The target was arsenate reductase from Gammaproteobacteria.

Target sequence: MITLYGIPNCDTVKRARQRLDAGNIQYRFHDFRRDGLEPALAQHWLQQLGADTVLNRRGTSWRALPDADKTDLDTARASALIVAHPSIVKRPVFDRDGALRVGFAKGEEDAVLAWLKG

Starting minibinder sequence: EDRFLRELRRLLRREIRRELRRFRRRGGGDEDLTPDSIIRIFASVYREGGERGIEEFLEDVRENFRRLSRFLRRLYRRFRREIRRAYRRYQ

Backbone model:
């Protein structure tokens, strides 16, 4: 089972879905703006990947947060922040049977597709 | 207390609210964008790197959100003088 986590109006997520559809790769799409991210899932991503991999510190959603909310983050505080503001995570995130991969940059598309196929 | 941010809010909030409403009517805007958040973003980015910082930030946004990047660039160009003046006063 492949799950693609993202936001539908993100250009990179749109491109990823188009490529997966064109390659006949079956997946479930999880829109985390509409449906959020469960606290346990956010904590799992942070534990498996690290905050630097999960958080999009260069994006508008992160920069929109007050500085006080972003100071002195541990895993618990980062998880709570993600639950409150799911748009601060990088997208897309691919989950292939528990194995995680983040991103779909143009130079990495073929590698990600190969990884998804196994 | 952030006097630079307060001054930008005083100068720009009403106009940014108007422009954001227009952008949203055309299908733009993310869940986290408000006039206050846009002002916070400009203040933070300008404080970190001035004009060059803004340019780099807008390029980063363009990678994933081309329409949003164009909108934010238009806003920045419109208020560039006010942002620079406020920064010099309250840096």
């Amino acid at each position: 089972m492949i799950t693609l986590y993202g936001i539908p109006n993100c250009d990179t997520v749109k491109r990823a879905r188009q490529r997966l559809d064109a390659g006949n790769i079956q997946y479930r799409f999880h829109d985390f703006r509409r449906d959020g991210l469960e606290p346990a899932l956010a904590q799992h991503w942070l534990q498996q990947l690290g905050a630097d991999t999960v958080l999009n510190r260069r994006g508008t959603s992160w920069r929109a947060l007050p500085d006080a909310d972003k100071t002195d983050l541990d895993t618990a505080r980062a998880s709570a922040l993600i639950v409150a503001h799911p748009s601060i995570v990088k997208r897309p995130v691919f989950d292939r049977d528990g194995a995680l991969r983040v991103g779909f940059a143009k130079g990495e598309e073929d590698a990600v597709l190969a990884w998804l196929k196994g | 207390e952030d006097r630079f941010l307060r001054e930008l809010r005083r100068l720009l909030r009403r106009e940014i609210r108007r422009e954001l409403r227009r952008f949203r009517r055309r299908g733009g805007g993310d869940e986290d964008l408000t006039p206050d958040s846009i002002i916070r973003i400009f203040a933070s980015v300008y404080r970190e790197g001035g004009e060059r910082g803004i340019e780099e930030f807008l390029e980063d946004v363009r990678e994933n959100f081309r329409r949003l990047s164009r909108f934010l660039r238009r806003l920045y160009r419109r208020f560039r003088r006010e942002i620079r003046r406020a920064y010099r006063r309250y840096q």

Every structure and binding effect described here was computed, and none was measured.

We begin with N64F, which ranked about the same as its parent, the starting design. In the binder's third helix, Asn64 had rested against the target's Cys10 and hydrogen-bonded to Thr12, while its backbone bonded to that of target Asp11. Phenylalanine kept the Cys10 and Asp11 contacts and traded the Thr12 hydrogen bond for packing. Binder Glu63 gained a backbone hydrogen bond to Thr12, and binder Arg66 came near the like charge of target Lys106. Gains and losses may have cancelled, and the parent stayed.

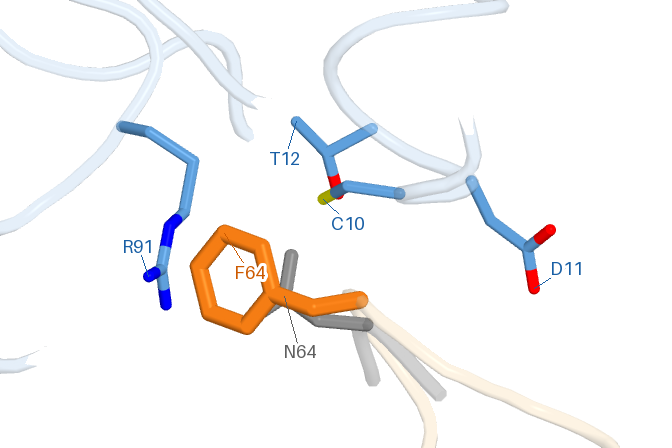
N64F beside target Cys10, Asp11, Thr12 and Arg91, with the old side chain in gray, the new one in orange and the target's residues in blue. In every panel, a dashed line is a polar contact in that particular model; only those that persist from model to model count as bonds in the text.

The candidate V45E/F65T/L72D ranked far worse and was dropped. In the parent, Val45 had leaned on the target's Arg63, Phe65 had covered its Asn9 and Cys10, and Leu72 had just grazed its Thr60. The candidate could not be placed reliably on the target. Making these hydrophobic side chains polar or charged plausibly damaged the interface or the binder's own fold, but no single replacement could be blamed.

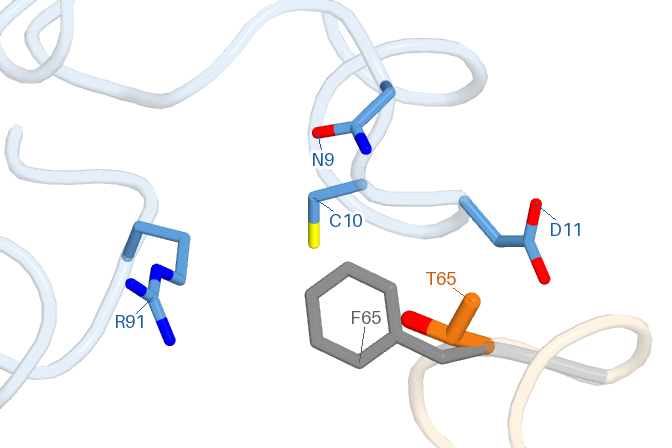
F65T, laid onto the parent's pose, near target Asn9, Cys10, Asp11 and Arg91.

For D32L/N64R/R66N, the predicted effect was negative. The binder's Asp32 had hydrogen-bonded to target Ser61, which a leucine side chain cannot do. Binder Asn64 had engaged the target from Cys10 to Thr12, and binder Arg66 had made a backbone hydrogen bond to Asp11 in that stretch. With no dependable pose for the candidate, the fate of those contacts was unknown, and the starting design remained the parent.

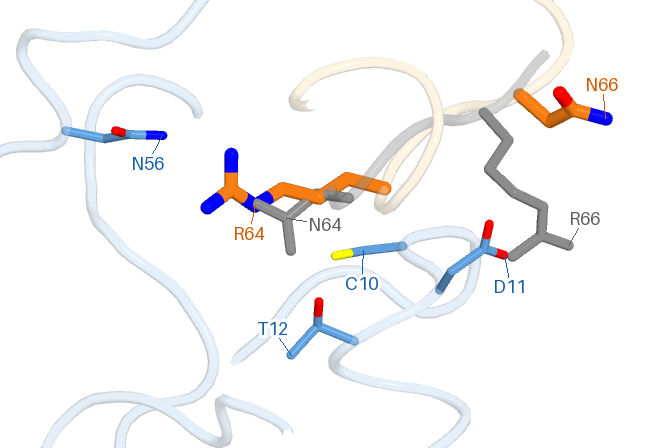
N64R/R66N with target Cys10, Asp11, Thr12 and Asn56.

Next came G29D, and it ranked better. Gly29, in a binder loop, had made no lasting contact with the target. Aspartate there formed a hydrogen bond to the target's Asn9 and a salt bridge with its Arg33. Further along the loop, binder Glu31 gained hydrogen bonds to target Thr60 and Ser61, and binder Leu33 settled against Thr60. A reasonable reading is that pairing a carboxylate with the arginine anchored the loop and helped position its neighbors. This candidate became the parent.

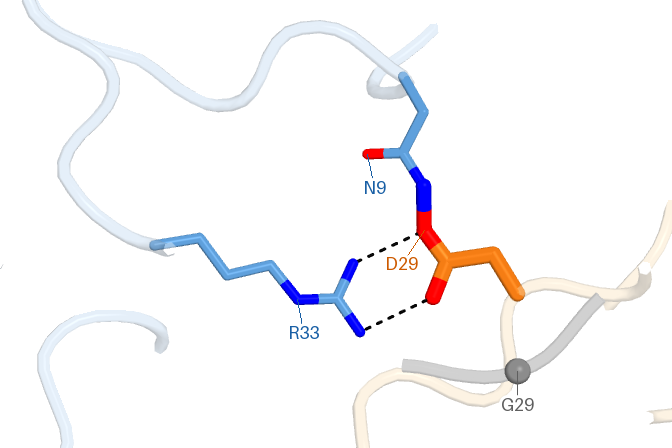
G29D with target Asn9 and Arg33.

On that background, F57L/N64D/F65Y had a positive predicted effect. In the binder's third helix, the smaller Leu57 still lay against target Arg63 but gave up phenylalanine's contact with target Thr60. Asp64 preserved what asparagine had done at the target's Cys10, Asp11 and Thr12. In the following binder loop, Tyr65 stayed against Cys10 and added a hydrogen bond to target Arg33. Elsewhere, binder Glu48 lost its salt bridge with Arg63, and binder Val61 came away from Thr60.

The added hydroxyl and negative charge may both have suited this arginine-rich surface, but the replacements arrived together, so the credit could not be divided. All three were carried forward.

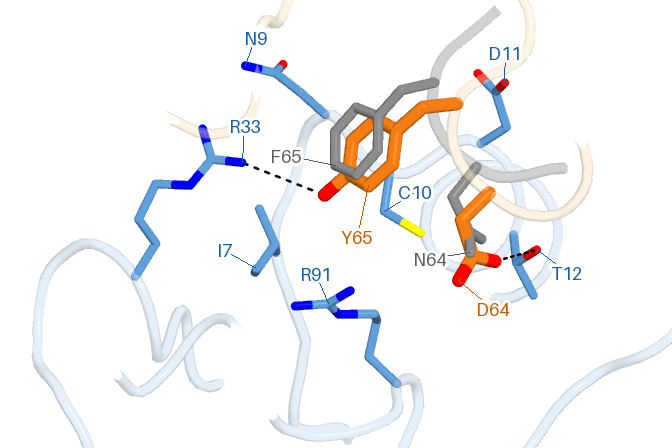
N64D/F65Y among target Asn9, Cys10, Asp11, Thr12, Arg33 and Arg91.

R40F, in the binder's second helix, ranked better. In the parent, Arg40 had only brushed the target's Ala64, whereas Phe40 sat firmly against it. Alanine's side chain is just a methyl group, and an aromatic ring probably covered that small nonpolar patch better than a flexible, charged chain could. Phe40 joined the parent.

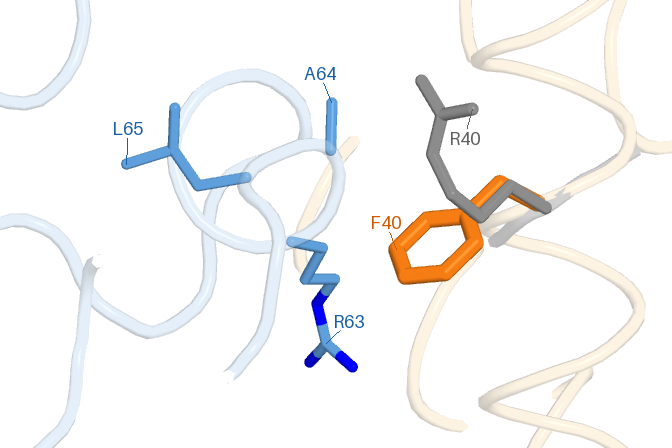
R40F beside target Arg63, Ala64 and Leu65.

With Y65N, the ranking was essentially unchanged. The binder's Tyr65 had contacted target Cys10 and hydrogen-bonded to target Arg33, while the shorter asparagine merely skimmed target Asp11. Binder Asp29 also lost its hydrogen bond to target Asn9, and the salt bridges that binder Glu31 and Asp64 had by then formed with target Arg91 disappeared. The contacts did not explain why so much could go at no apparent cost. The parent kept its tyrosine, although it did not seem essential.

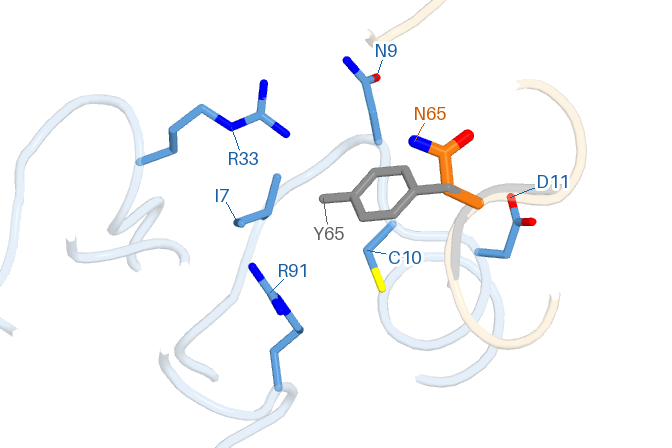
Y65N with target Asn9, Cys10, Asp11, Arg33 and Arg91.

The replacement D60E ranked worse. From the binder's third helix, Asp60 had lain against the target's Arg58 and formed salt bridges with both Arg58 and Arg63. Glutamate held on to Arg58 but lost Arg63, and binder Asp64 lost its bridge to target Arg91. Because that Arg91 bridge had gone without penalty in Y65N, Arg63 was the likelier cause. The charge was the same, so the extra methylene presumably moved the carboxylate from a spot where it could serve both arginines. Asp60 was retained.

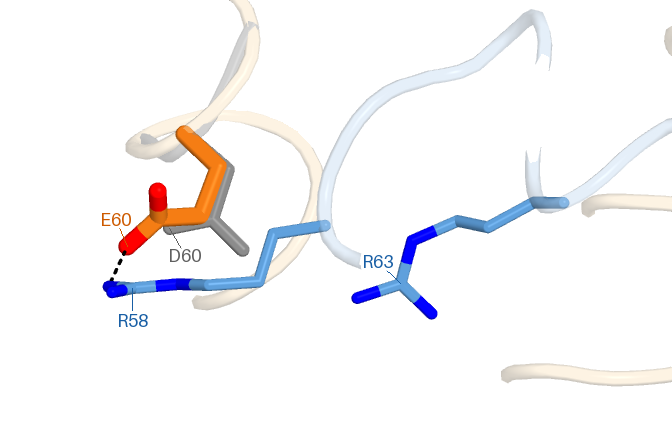
D60E with target Arg58 and Arg63.

L33R/I41P/Y65T had a strongly negative predicted effect. Binder Leu33 had rested on target Thr60, binder Ile41 had fitted against target Thr60, Arg63 and Ala64, and binder Tyr65 had met target Cys10 and Arg33. No trustworthy pose emerged for the candidate, and it was discarded. Proline in the second helix was a natural suspect, since it lacks the amide hydrogen that helical bonding needs, but the other replacements could also have contributed.

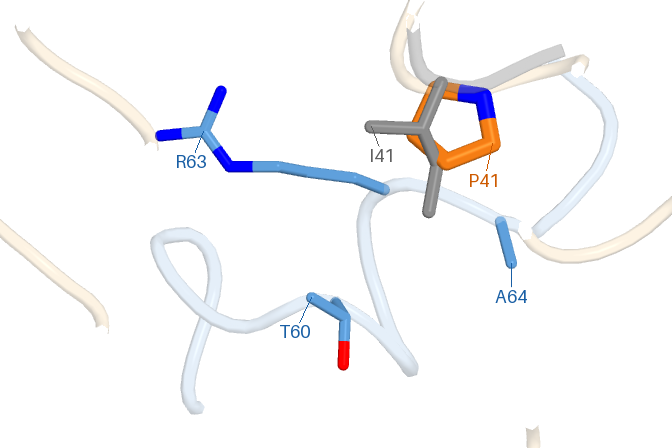
I41P, laid onto the parent's pose, beside target Thr60, Arg63 and Ala64.

The candidate D29G/F40R/D64E ranked worse, so the parent stood. Glycine at binder position 29 gave up the target's Asn9 and Arg33. In the same loop, Glu31 lost its links to target Thr60 and Arg91, and Leu33 left Thr60. Binder Arg40 hydrogen-bonded to the backbone of target Ala64 in place of the ring's packing. Binder Glu64 kept aspartate's contacts except the hydrogen bond to target Thr12, while binder Tyr65 gained packing against Asn9 and a hydrogen bond to Arg91.

Undoing two favorable replacements could have been enough to account for the decline, which left the effect of D64E itself unresolved.

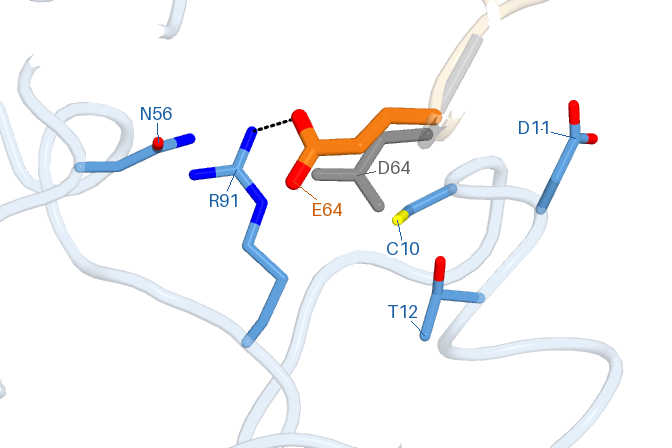
D64E among target Cys10, Asp11, Thr12, Asn56 and Arg91.

A86T made no appreciable difference to the ranking and was not kept. Neither alanine nor threonine at this position in the binder's fourth helix had any persistent contact with the target, which fitted the neutral result.

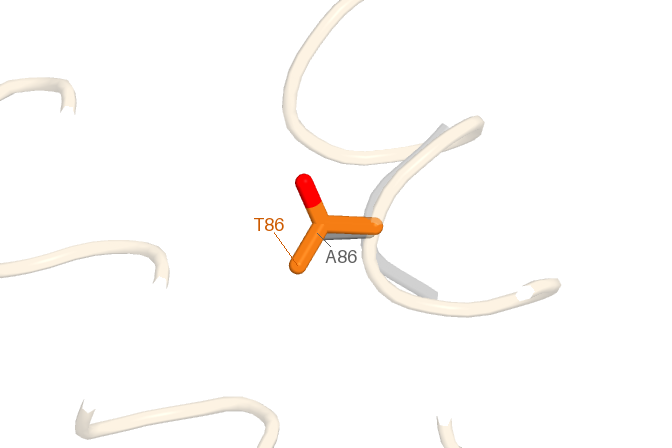
A86T, with no target residue close enough to be drawn.

Earlier in that helix, R66A had a neutral predicted effect. The binder's Arg66 had made both a backbone hydrogen bond and a salt bridge with target Asp11. Alanine kept the hydrogen bond and lost the bridge. This suggested that the charge pair added little, as often happens when water competes for the charges. The parent was unchanged.

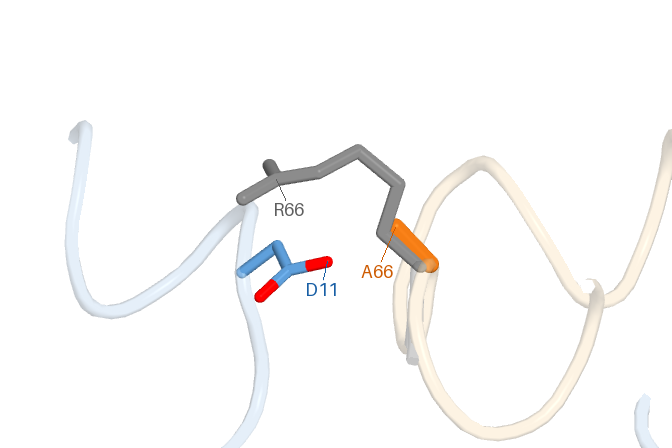
R66A beside target Asp11.

Then came Y65F/R66P/Q91R, which ranked far worse. Binder Phe65 lay against target Cys10 and Arg91 but lacked tyrosine's hydrogen bond to target Arg33. Binder Pro66 touched target Asp11 with neither the backbone hydrogen bond nor the salt bridge, and the binder's own residue 91 made no steady contact before or after. Binder Glu63 also lost its backbone hydrogen bond to target Thr12, and binder Asp64 its bridge to target Arg91.

Since asparagine at 65 and alanine at 66 had each been tolerated, suspicion fell on proline, which restricts the backbone and cannot donate a hydrogen bond. It was not tested alone, so this remained an inference. None of these replacements was kept.

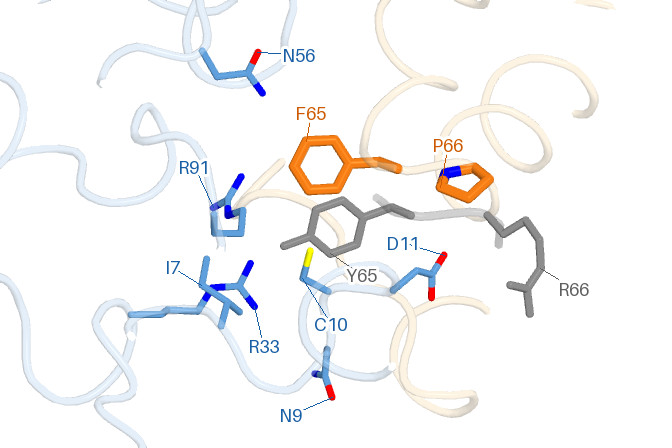
Y65F/R66P near target Asn9, Cys10, Asp11, Arg33 and Arg91.

For I41Q, the predicted effect was large and negative. Like isoleucine, the binder's Gln41 contacted target Thr60, Arg63 and Ala64, and it even added a hydrogen bond to the Thr60 backbone. Binder Val61 regained Thr60, while binder Asp64 lost its seemingly dispensable bridge to target Arg91. The contacts alone did not account for such a drop. Perhaps stripping water from a polar amide cost more than the new bond repaid, in a place that suited a branched hydrocarbon. Ile41 stayed.

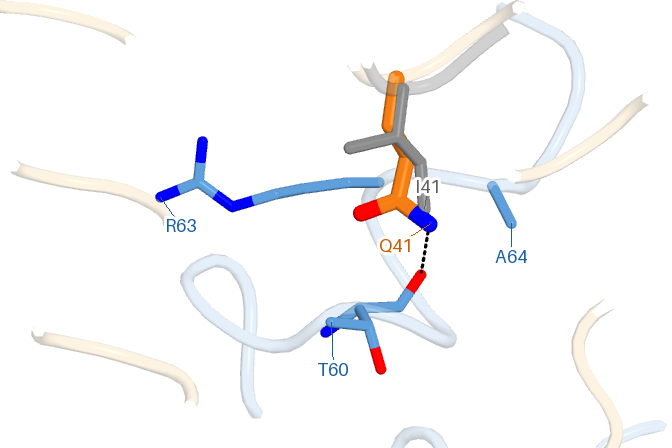
I41Q with target Thr60, Arg63 and Ala64.

R62Y ranked level with the parent and was left behind. At this position in the binder's third helix, arginine and tyrosine alike made only glancing contact with target Asp11. The bridge from binder Asp64 to target Arg91 went missing again, further evidence that the ranking depended little on it.

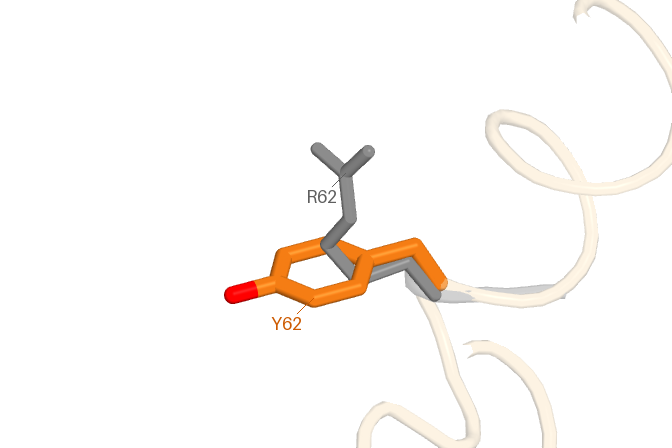
R62Y, with no target residue near enough to appear.

F40A ranked worse and was not adopted. The binder's Phe40 had covered target Ala64, whereas alanine made no sustained contact. Together with the arginine result, this suggested that removing the charge was not enough, and that the position needed nonpolar bulk able to reach the target.

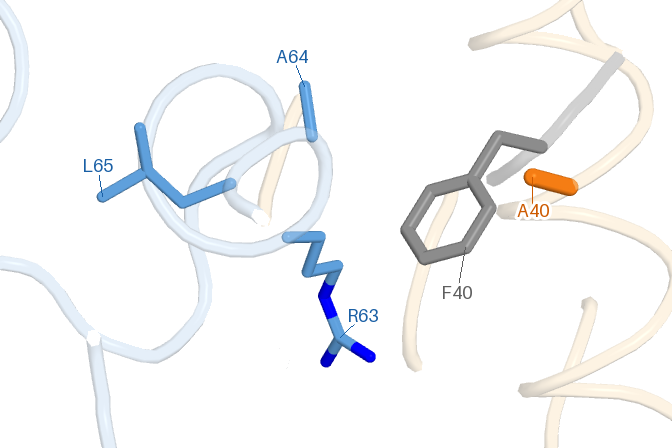
F40A beside target Arg63, Ala64 and Leu65.

The best design overall therefore carried G29D/R40F/F57L/N64D/F65Y. It ranked far better than the starting design, and its interface was predicted with confidence.

Final sequence: EDRFLRELRRLLRREIRRELRRFRRRGGDDEDLTPDSIIFIFASVYREGGERGIEELLEDVREDYRRLSRFLRRLYRRFRREIRRAYRRYQ

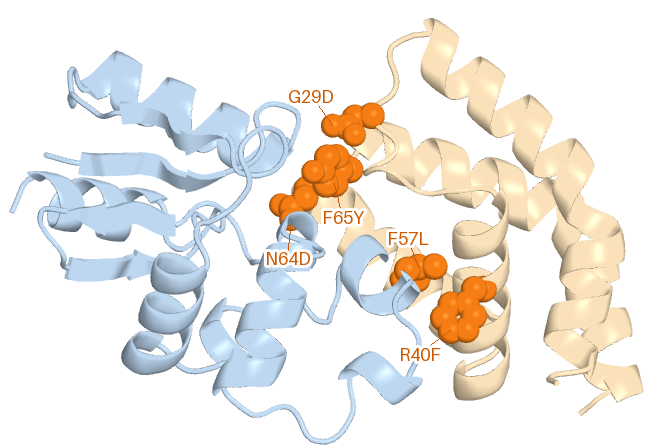
The final complex, with the target in pale blue, the binder in pale orange and the side chains that differ from the start as orange spheres.

So what did this target want from a binder? At its Thr60, Arg63 and Ala64, the predictions favored hydrophobic cover, above all isoleucine at binder position 41 and a large nonpolar ring at 40, with the binder's Leu33 and Leu57 alongside. Around that patch they favored well-placed carboxylates: binder Asp29 facing target Arg33, and the short binder Asp60 reaching both target Arg58 and Arg63. Along the target's Asp11 and Thr12, the best design made backbone hydrogen bonds through binder positions 63, 64 and 66, and the individual side chains at 64, 65 and 66 appeared less critical.

The predictions argued against a polar side chain at binder position 41, a small or positively charged one at 40, and a longer acid at 60. Less certainly, because those replacements came in groups, they also disfavored proline at 41 or 66 and acids in place of the binder's hydrophobic Val45 and Leu72.